# Mutating a minibinder against CheD

The target was the probable chemoreceptor glutamine deamidase CheD from Campylobacterales, whose sequence here may represent a single domain. Its binding site consisted mainly of β-strands and neighbouring loops.

Target sequence: MKQKIIYSEQFYVTADPHEEIVTVLGSCVAVCLWDTKNKICGMNHYLLPLWNGNGLQSLKFGNISTEKMIQAMFTAGASKRHTVAKIFGGALININEEFSVGPRNVQIAKDVLQEYKIPIISQDTGGPSGRKVYFSNEDGSAYIKYSKNS

The starting minibinder had 69 residues: QDDYDEDFENIYDVEIAFYRKDDPDGEIYVKLFNANSKKEAKEKAAKVVKKILKDGKYKILFILLKLVR

Here is the predicted structure of the unmutated complex.
């Protein structure tokens, strides 16, 4: 498996069946998309839930990042009919009420996916621990390493 | 007619959590994958568990099969 590592404010789309996409998440979220028929996958990594129309659009916002990745999937040849989603991350790293964006980052992913009618077939979100996520275009599976520090 | 929706009615999400025998308080690892029937989910889970346990370094924490929706 070739690994493509992505960082915050990035997404990546591939049609290579021998590629996996890797990222590390705290309160940030990764949406994973997989076309089950054409074997195309994508993963993003965003920090904040919603671009509200002020300032420059940026991939740090969940709605912008997820929408642009969906379009990149279609450009790569994915079909809406066969595309499914998985959501990872959104940990409650900062317990103070000032306050983790994790749950809001998860919710914006769900909202965008619902708008595009892309079914969510797996989730591993919330909780106290960060995650390293490996998403495979071979079979659409995921592998997660959790830190046990909570 | 919702032939499209029926294709997703039987999707199972399989979660297998495991850890290193020599570091039980360390990292937890999870494999997540899908199947199109309960039978397929059980068959895939058995194969994955066999691979995890092959070298004797890991223990299974739990296996969860969940019907999506």
């Amino acid at each position: 498996m070739k690994q493509k590592i992505i960082y915050s404010e990035q997404f990546y789309v591939t049609a290579d069946p021998h590629e996996e996409i890797v990222t590390v998440l705290g309160s940030c979220v990764a949406v994973c998309l997989w076309d089950t028929k054409n074997k195309i996958c994508g993963m993003n990594h965003y920090l904040l839930p919603l671009w509200n129309g002020n300032g420059l659009q940026s991939l740090k916002f969940g709605n912008i990042s997820t929408e642009k990745m969906i379009q990149a999937m279609f450009t790569a040849g994915a079909s809406k009919r066969h595309t499914v989603a998985k959501i990872f991350g959104g940990a409650l790293i900062n317990i103070n009420e000032e306050f983790s964006v994790g749950p809001r980052n998860v919710q914006i992913a769900k909202d965008v996916l619902q708008e595009y009618k892309i079914p969510i077939i797996s989730q591993d979100t919330g909780g106290p621990s960060g995650r390293k996520v490996y998403f495979s275009n071979e079979d659409g599976s995921a592998y997660i390493k959790y830190s046990k520090n909570s | 007619q919702d032939d499209y929706d029926e294709d997703f009615e039987n999707i199972y999400d399989v979660e297998i959590a495991f850890y290193r025998k020599d570091d039980p308080d360390g990292e937890i690892y999870v494999k997540l994958f899908n199947a199109n029937s309960k039978k397929e989910a059980k068959e895939k889970a058995a194969k994955v568990v066999k691979k995890i346990l092959k070298d004797g370094k890991y223990k299974i924490l739990f296996i969860l099969l969940k019907l999506v929706r």

The binder's second strand paired backbone to backbone with the target strand carrying A142, I144 and Y146, while its first and third strands reached target I121. All structures and outcomes were computed, with effects on binding inferred from scored models of the complex. Each step was made from, and compared with, the best design so far, called the current lead.

## Step 1: F8→I, I28→Y, Y29→Q and K31→G

Combining F8→I, I28→Y, Y29→Q and K31→G was predicted to diminish binding greatly. In the starting design, F8 had rested against target V84, I28 against target K148, and Y29 and K31 against target Y143. The variant could not be placed reliably. Glycine may have loosened the pairing strand, but no mutation could be singled out.

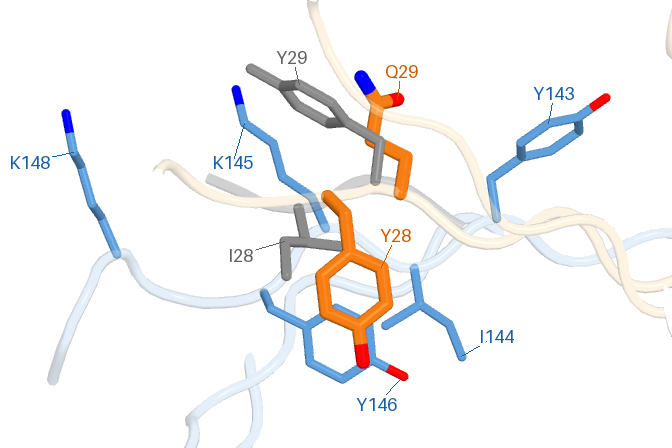
I28→Y and Y29→Q are shown with old side chains in gray, new ones in orange, and target residues including Y143, K145 and Y146 in blue. Each close-up shows one of several predicted models, with close polar atoms joined by dashes; the discussion ignores those that don't recur across predictions.

## Step 2: L32→I

With L32→I, the design ranked about the same, so the starting design remained the current lead. Isoleucine preserved leucine's contacts with target F88 and I144 and its backbone hydrogen bond to target A142, and added packing against A142. Either hydrophobic side chain apparently suited this patch.

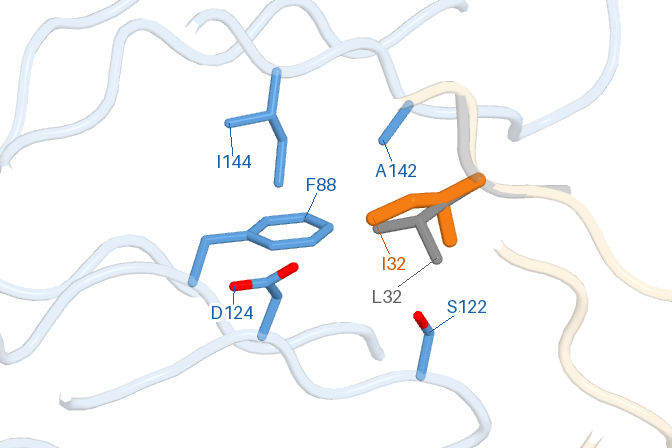
L32→I is shown beside target F88, A142 and I144.

## Step 3: V30→K

The predicted effect of V30→K was positive, and the variant became the current lead. Like valine, lysine lay against target Y146 and bonded through its backbone to target I144. It also formed a salt bridge with target D124 and a hydrogen bond to Y146, plausibly benefiting from its longer reach and charged tip. Elsewhere, binder D7 gained a salt bridge to target R81, while binder L32 lost contact with target F88.

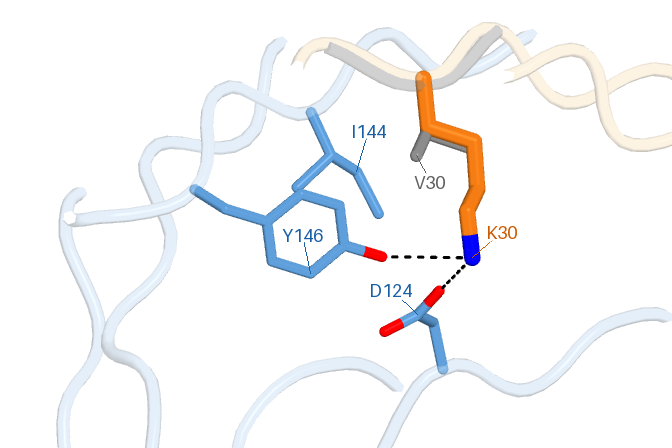
V30→K is shown with target D124, I144 and Y146.

## Step 4: N34→H

The N34→H variant ranked far lower than the current lead. Asparagine, on the second strand, had hydrogen-bonded to target K86 and the backbone of target I121. Histidine touched target W34 and I121 but made neither bond, suggesting that its ring could not reproduce the amide's geometry.

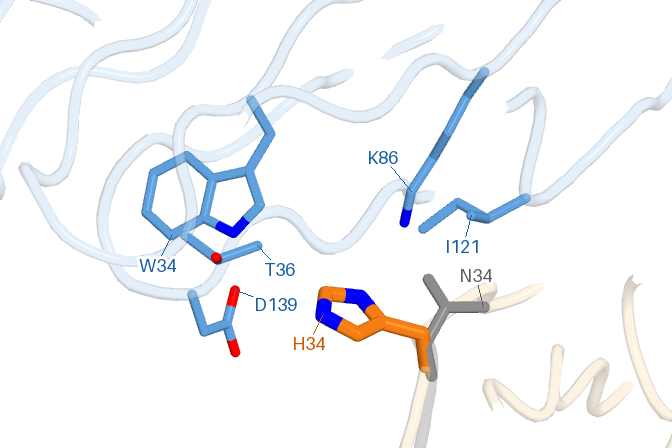
Binder N34→H appears among target W34, K86 and I121.

## Step 5: N34→L

N34→L was expected to give a much weaker binder. No dependable model of the complex emerged. Leucine resembles asparagine in shape, but its side chain cannot hydrogen-bond, so it probably left target K86 and the I121 backbone without a partner.

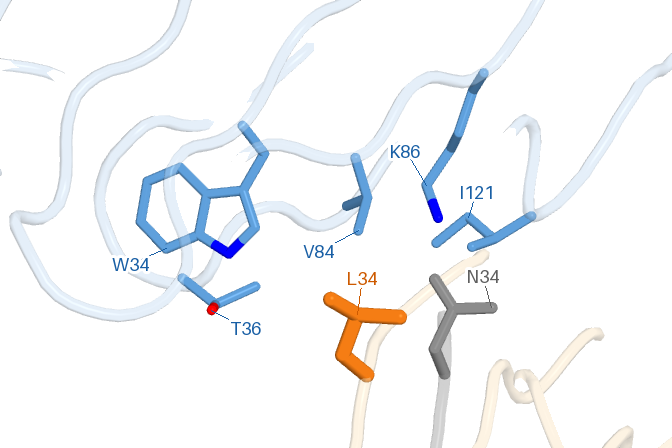
N34→L is shown near target V84, K86 and I121.

## Step 6: I11→V, D13→A, F33→L and V68→I

Together, I11→V, D13→A, F33→L and V68→I had a strongly negative predicted effect. Binder positions 11 and 68 still leaned on target I121, and position 33 still only grazed target S141. The clearest change lay on the first strand, where alanine lost aspartate's hydrogen bond to target S122. That loss was a likely contributor, although it was not tested alone.

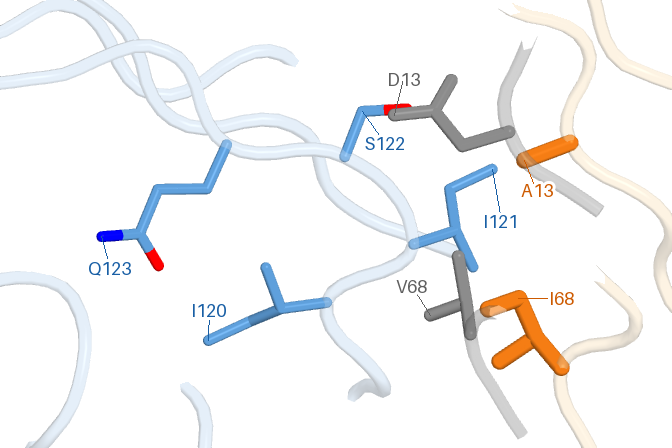
D13→A and V68→I are shown alongside target I121 and S122.

## Step 7: N34→Q

N34→Q was predicted to diminish binding sharply. Glutamine stayed against target I121 but lost the hydrogen bonds to its backbone and to target K86, and binder I11 also lost contact with I121. Since glutamine carries the same amide one carbon farther out, the site seemed to require asparagine's length as well as its polarity.

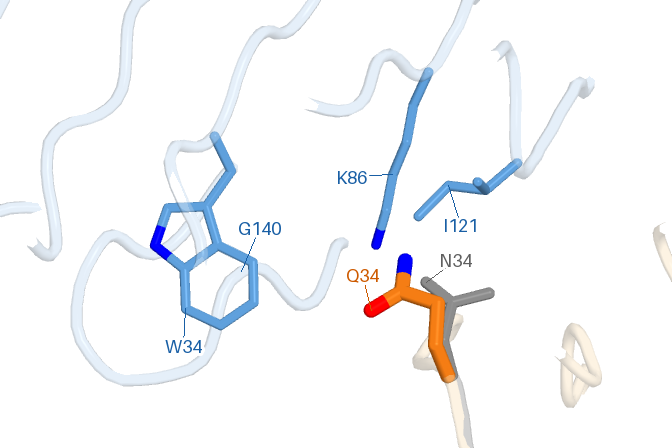
N34→Q appears with target W34, K86 and I121.

## Step 8: F8→W, D13→E, K30→M and L32→I

A variant carrying F8→W, D13→E, K30→M and L32→I ranked much lower. In the binder's early loop, F8 had contacted target R81, H82, V84 and P119, whereas tryptophan met only target T36 and V84. Methionine gave up lysine's bonds to target D124 and Y146. Glutamate still bonded to target S122, and isoleucine preserved leucine's contacts. The penalty could not be assigned to any one mutation.

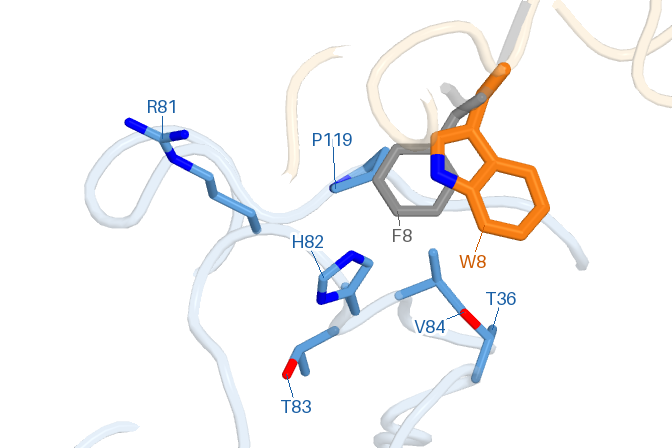
F8→W is shown among target T36, R81, V84 and P119.

## Step 9: D7→E, I28→V, K30→R and L32→E

The predicted effect of D7→E, I28→V, K30→R and L32→E was severely negative. Binder D7 and K30 had formed salt bridges, I28 had lain against target Y146, and L32 against target I144. The new complex was too uncertain to interpret. Placing a charge on the hydrophobic patch at position 32 was one plausible cause.

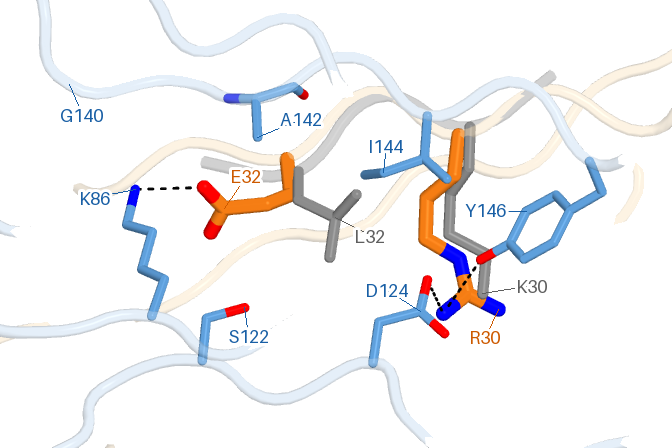
L32→E and K30→R are shown with target D124, A142, I144 and Y146.

## Step 10: E27→K

With E27→K, the design was expected to be a far weaker binder. This loop glutamate had formed a salt bridge with target K145. Reversing its charge probably turned attraction into repulsion, though the variant had no trustworthy placement to confirm this.

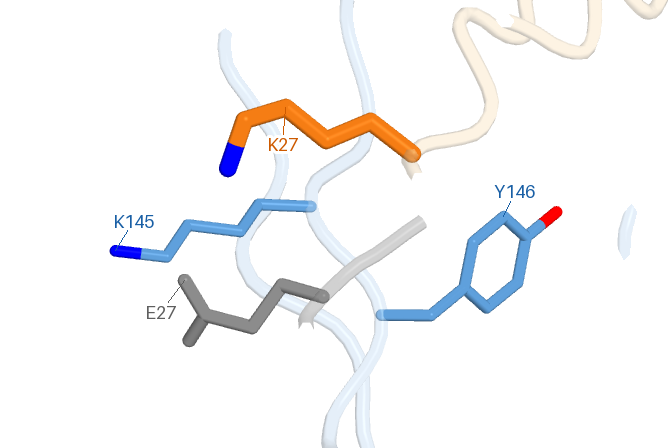
E27→K is overlaid on the current lead's pose beside target K145 and Y146.

## Step 11: F8→W and K30→M

The pair F8→W and K30→M ranked lower. Tryptophan retained contact with target V84 and P119 but not R81 or H82, and binder D7 lost its salt bridge to R81. Methionine kept the backbone pairing and rested on target Y146, without lysine's polar bonds. Either mutation could have been responsible.

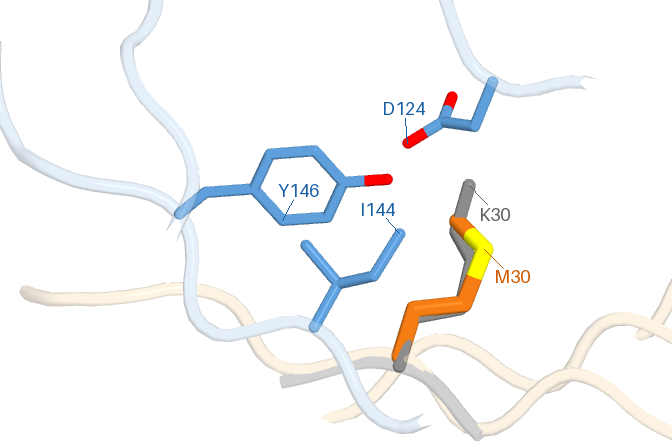
K30→M appears beside target D124, I144 and Y146.

## Step 12: K30→Y

K30→Y had a large negative predicted effect. It removed the charge that had paired with target D124, and the binder's position became uncertain. A rigid aromatic ring may have fitted poorly beside target Y146, where a flexible chain had been accommodated.

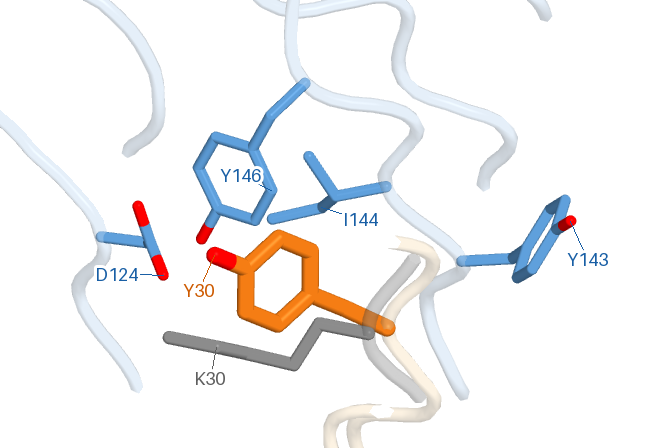
K30→Y is superimposed on the current lead's pose near target D124, Y143 and Y146.

## Step 13: D13→E

On its own, D13→E ranked far lower. Aspartate had hydrogen-bonded to target S122, and the variant yielded no reliable complex. The shorter side chain seemed preferable, but glutamate had retained that bond in step 8, so the contacts did not fully explain the result.

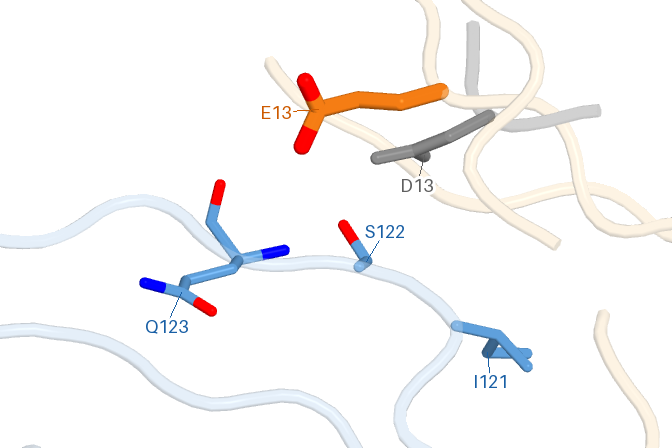
D13→E is laid onto the current lead's pose beside target I121, S122 and Q123.

## Step 14: Y4→Q, E15→K, I28→P and L32→I

The combination of Y4→Q, E15→K, I28→P and L32→I was predicted to boost binding, and all were carried into the current lead. On the first strand, E15 had held a negative charge near target D124. Lysine removed that mismatch and hydrogen-bonded to the backbone of target Q123.

Proline kept the backbone bond to target Y146 and may have stiffened its loop. Isoleucine restored contact with target F88, while glutamine at position 4 made no lasting contact. Charge relief was an attractive explanation, especially as L32→I had earlier been neutral, but E15→K was never isolated.

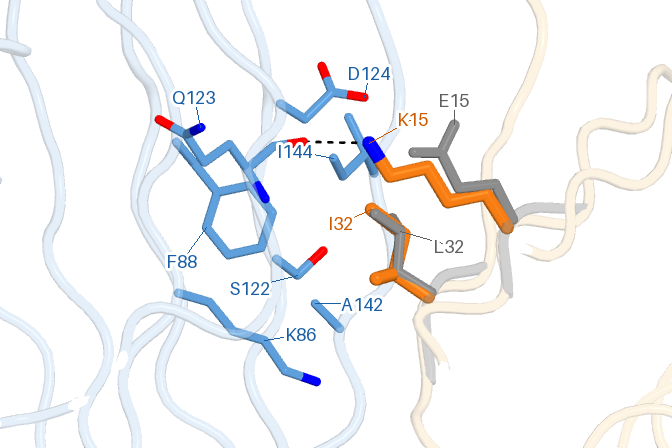
L32→I and E15→K are shown with target F88, Q123, D124 and I144.

## Step 15: F8→W and K31→F

The predicted effect of F8→W with K31→F was neutral, and neither was kept. Tryptophan lost F8's steady contacts with the target. On the second strand, phenylalanine exchanged lysine's hydrogen bond to target S141 for packing against S141 and Y143. The changes may have offset each other, or both may have mattered little.

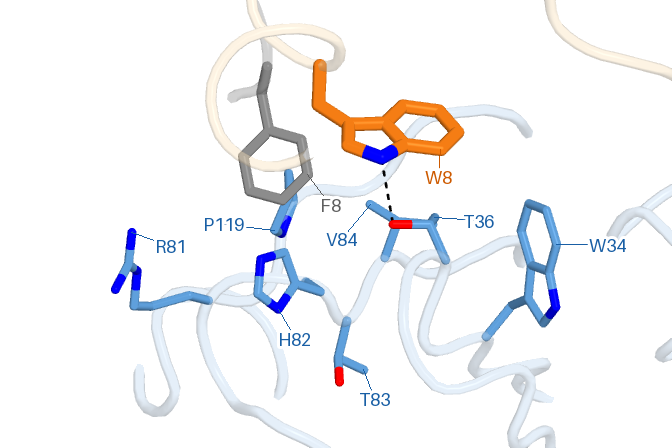
F8→W appears near target R81, H82, V84 and P119.

## Step 16: K30→E

K30→E was expected to make a weaker binder. Glutamate retained the hydrogen bonds to target I144 and Y146, but replaced the salt bridge to target D124 with neighbouring negative charges. Binder K15 now paired with D124, perhaps softening the repulsion.

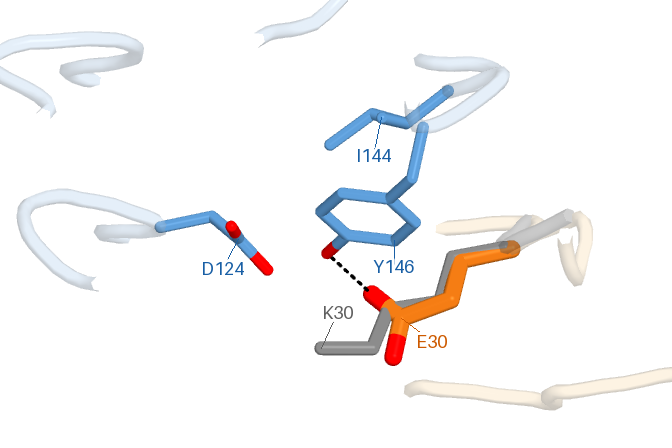
K30→E is shown next to target D124, I144 and Y146.

## Step 17: K30→M and L64→K

With K30→M and L64→K, the design ranked higher and became the current lead. Methionine again lost lysine's bonds to target D124 and Y146 while preserving the backbone pairing and packing against Y146. Position 64, on the third strand, had no consistent target contact before or after, although binder R69 gained one with target P119.

These contacts did not readily explain the gain, and neither mutation could be credited alone. Methionine had appeared in lower-ranking variants in steps 8 and 11, but those also carried W8 and E15. With K15 now near target D124, a positive charge at position 30 may have become dispensable.

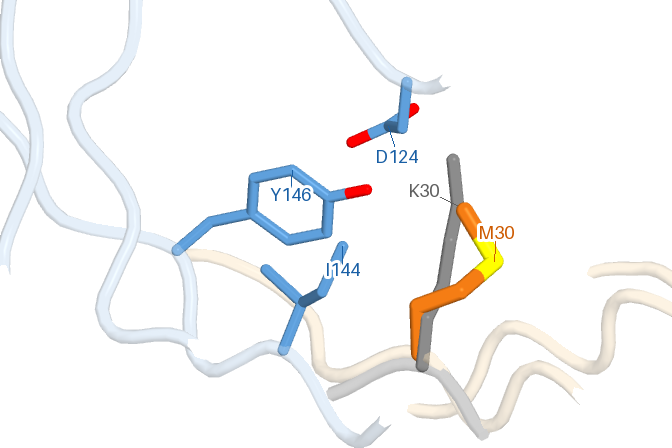
K30→M is shown among target D124, I144 and Y146.

## The resulting design

The design from step 17 was the best overall and ranked far higher than the start. It carried Y4→Q, E15→K, I28→P, V30→M, L32→I and L64→K, and its interface was predicted with confidence.

Final sequence: QDDQDEDFENIYDVKIAFYRKDDPDGEPYMKIFNANSKKEAKEKAAKVVKKILKDGKYKILFIKLKLVR

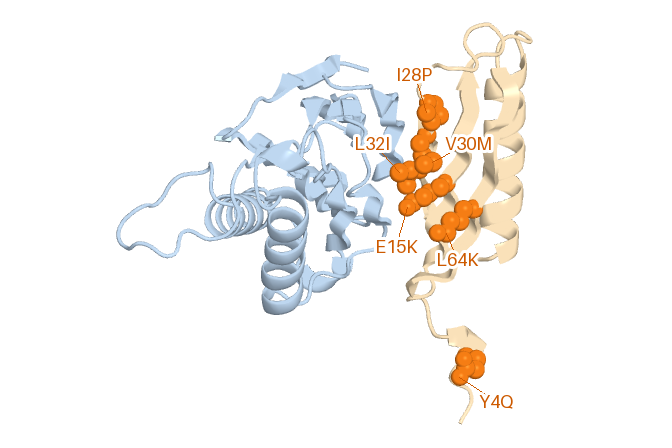
The whole final complex is shown with the target in pale blue, the binder in pale orange, and side chains that differ from the start as orange spheres.

## What this target wants from a binder

The predictions favored backbone pairing from binder positions 28, 30 and 32 to target Y146, I144 and A142, surrounded by hydrophobic packing. Leucine or isoleucine at 32 suited target F88 and I144. Aromatic binder residues F18 and Y29 covered target Y143, and aliphatic I11 and V68 met target I121, although their roles were not tested individually.

Short polar side chains were favored at binder positions 13 and 34: aspartate for target S122, and asparagine for target K86. Near target D124, the best-ranked designs had lysine at 15 and a long, flexible lysine or methionine at 30.

The predictions argued against acidic residues beside target D124, tyrosine at binder position 30, reversing the charge of binder E27, and replacing D13 or N34 even with close chemical relatives.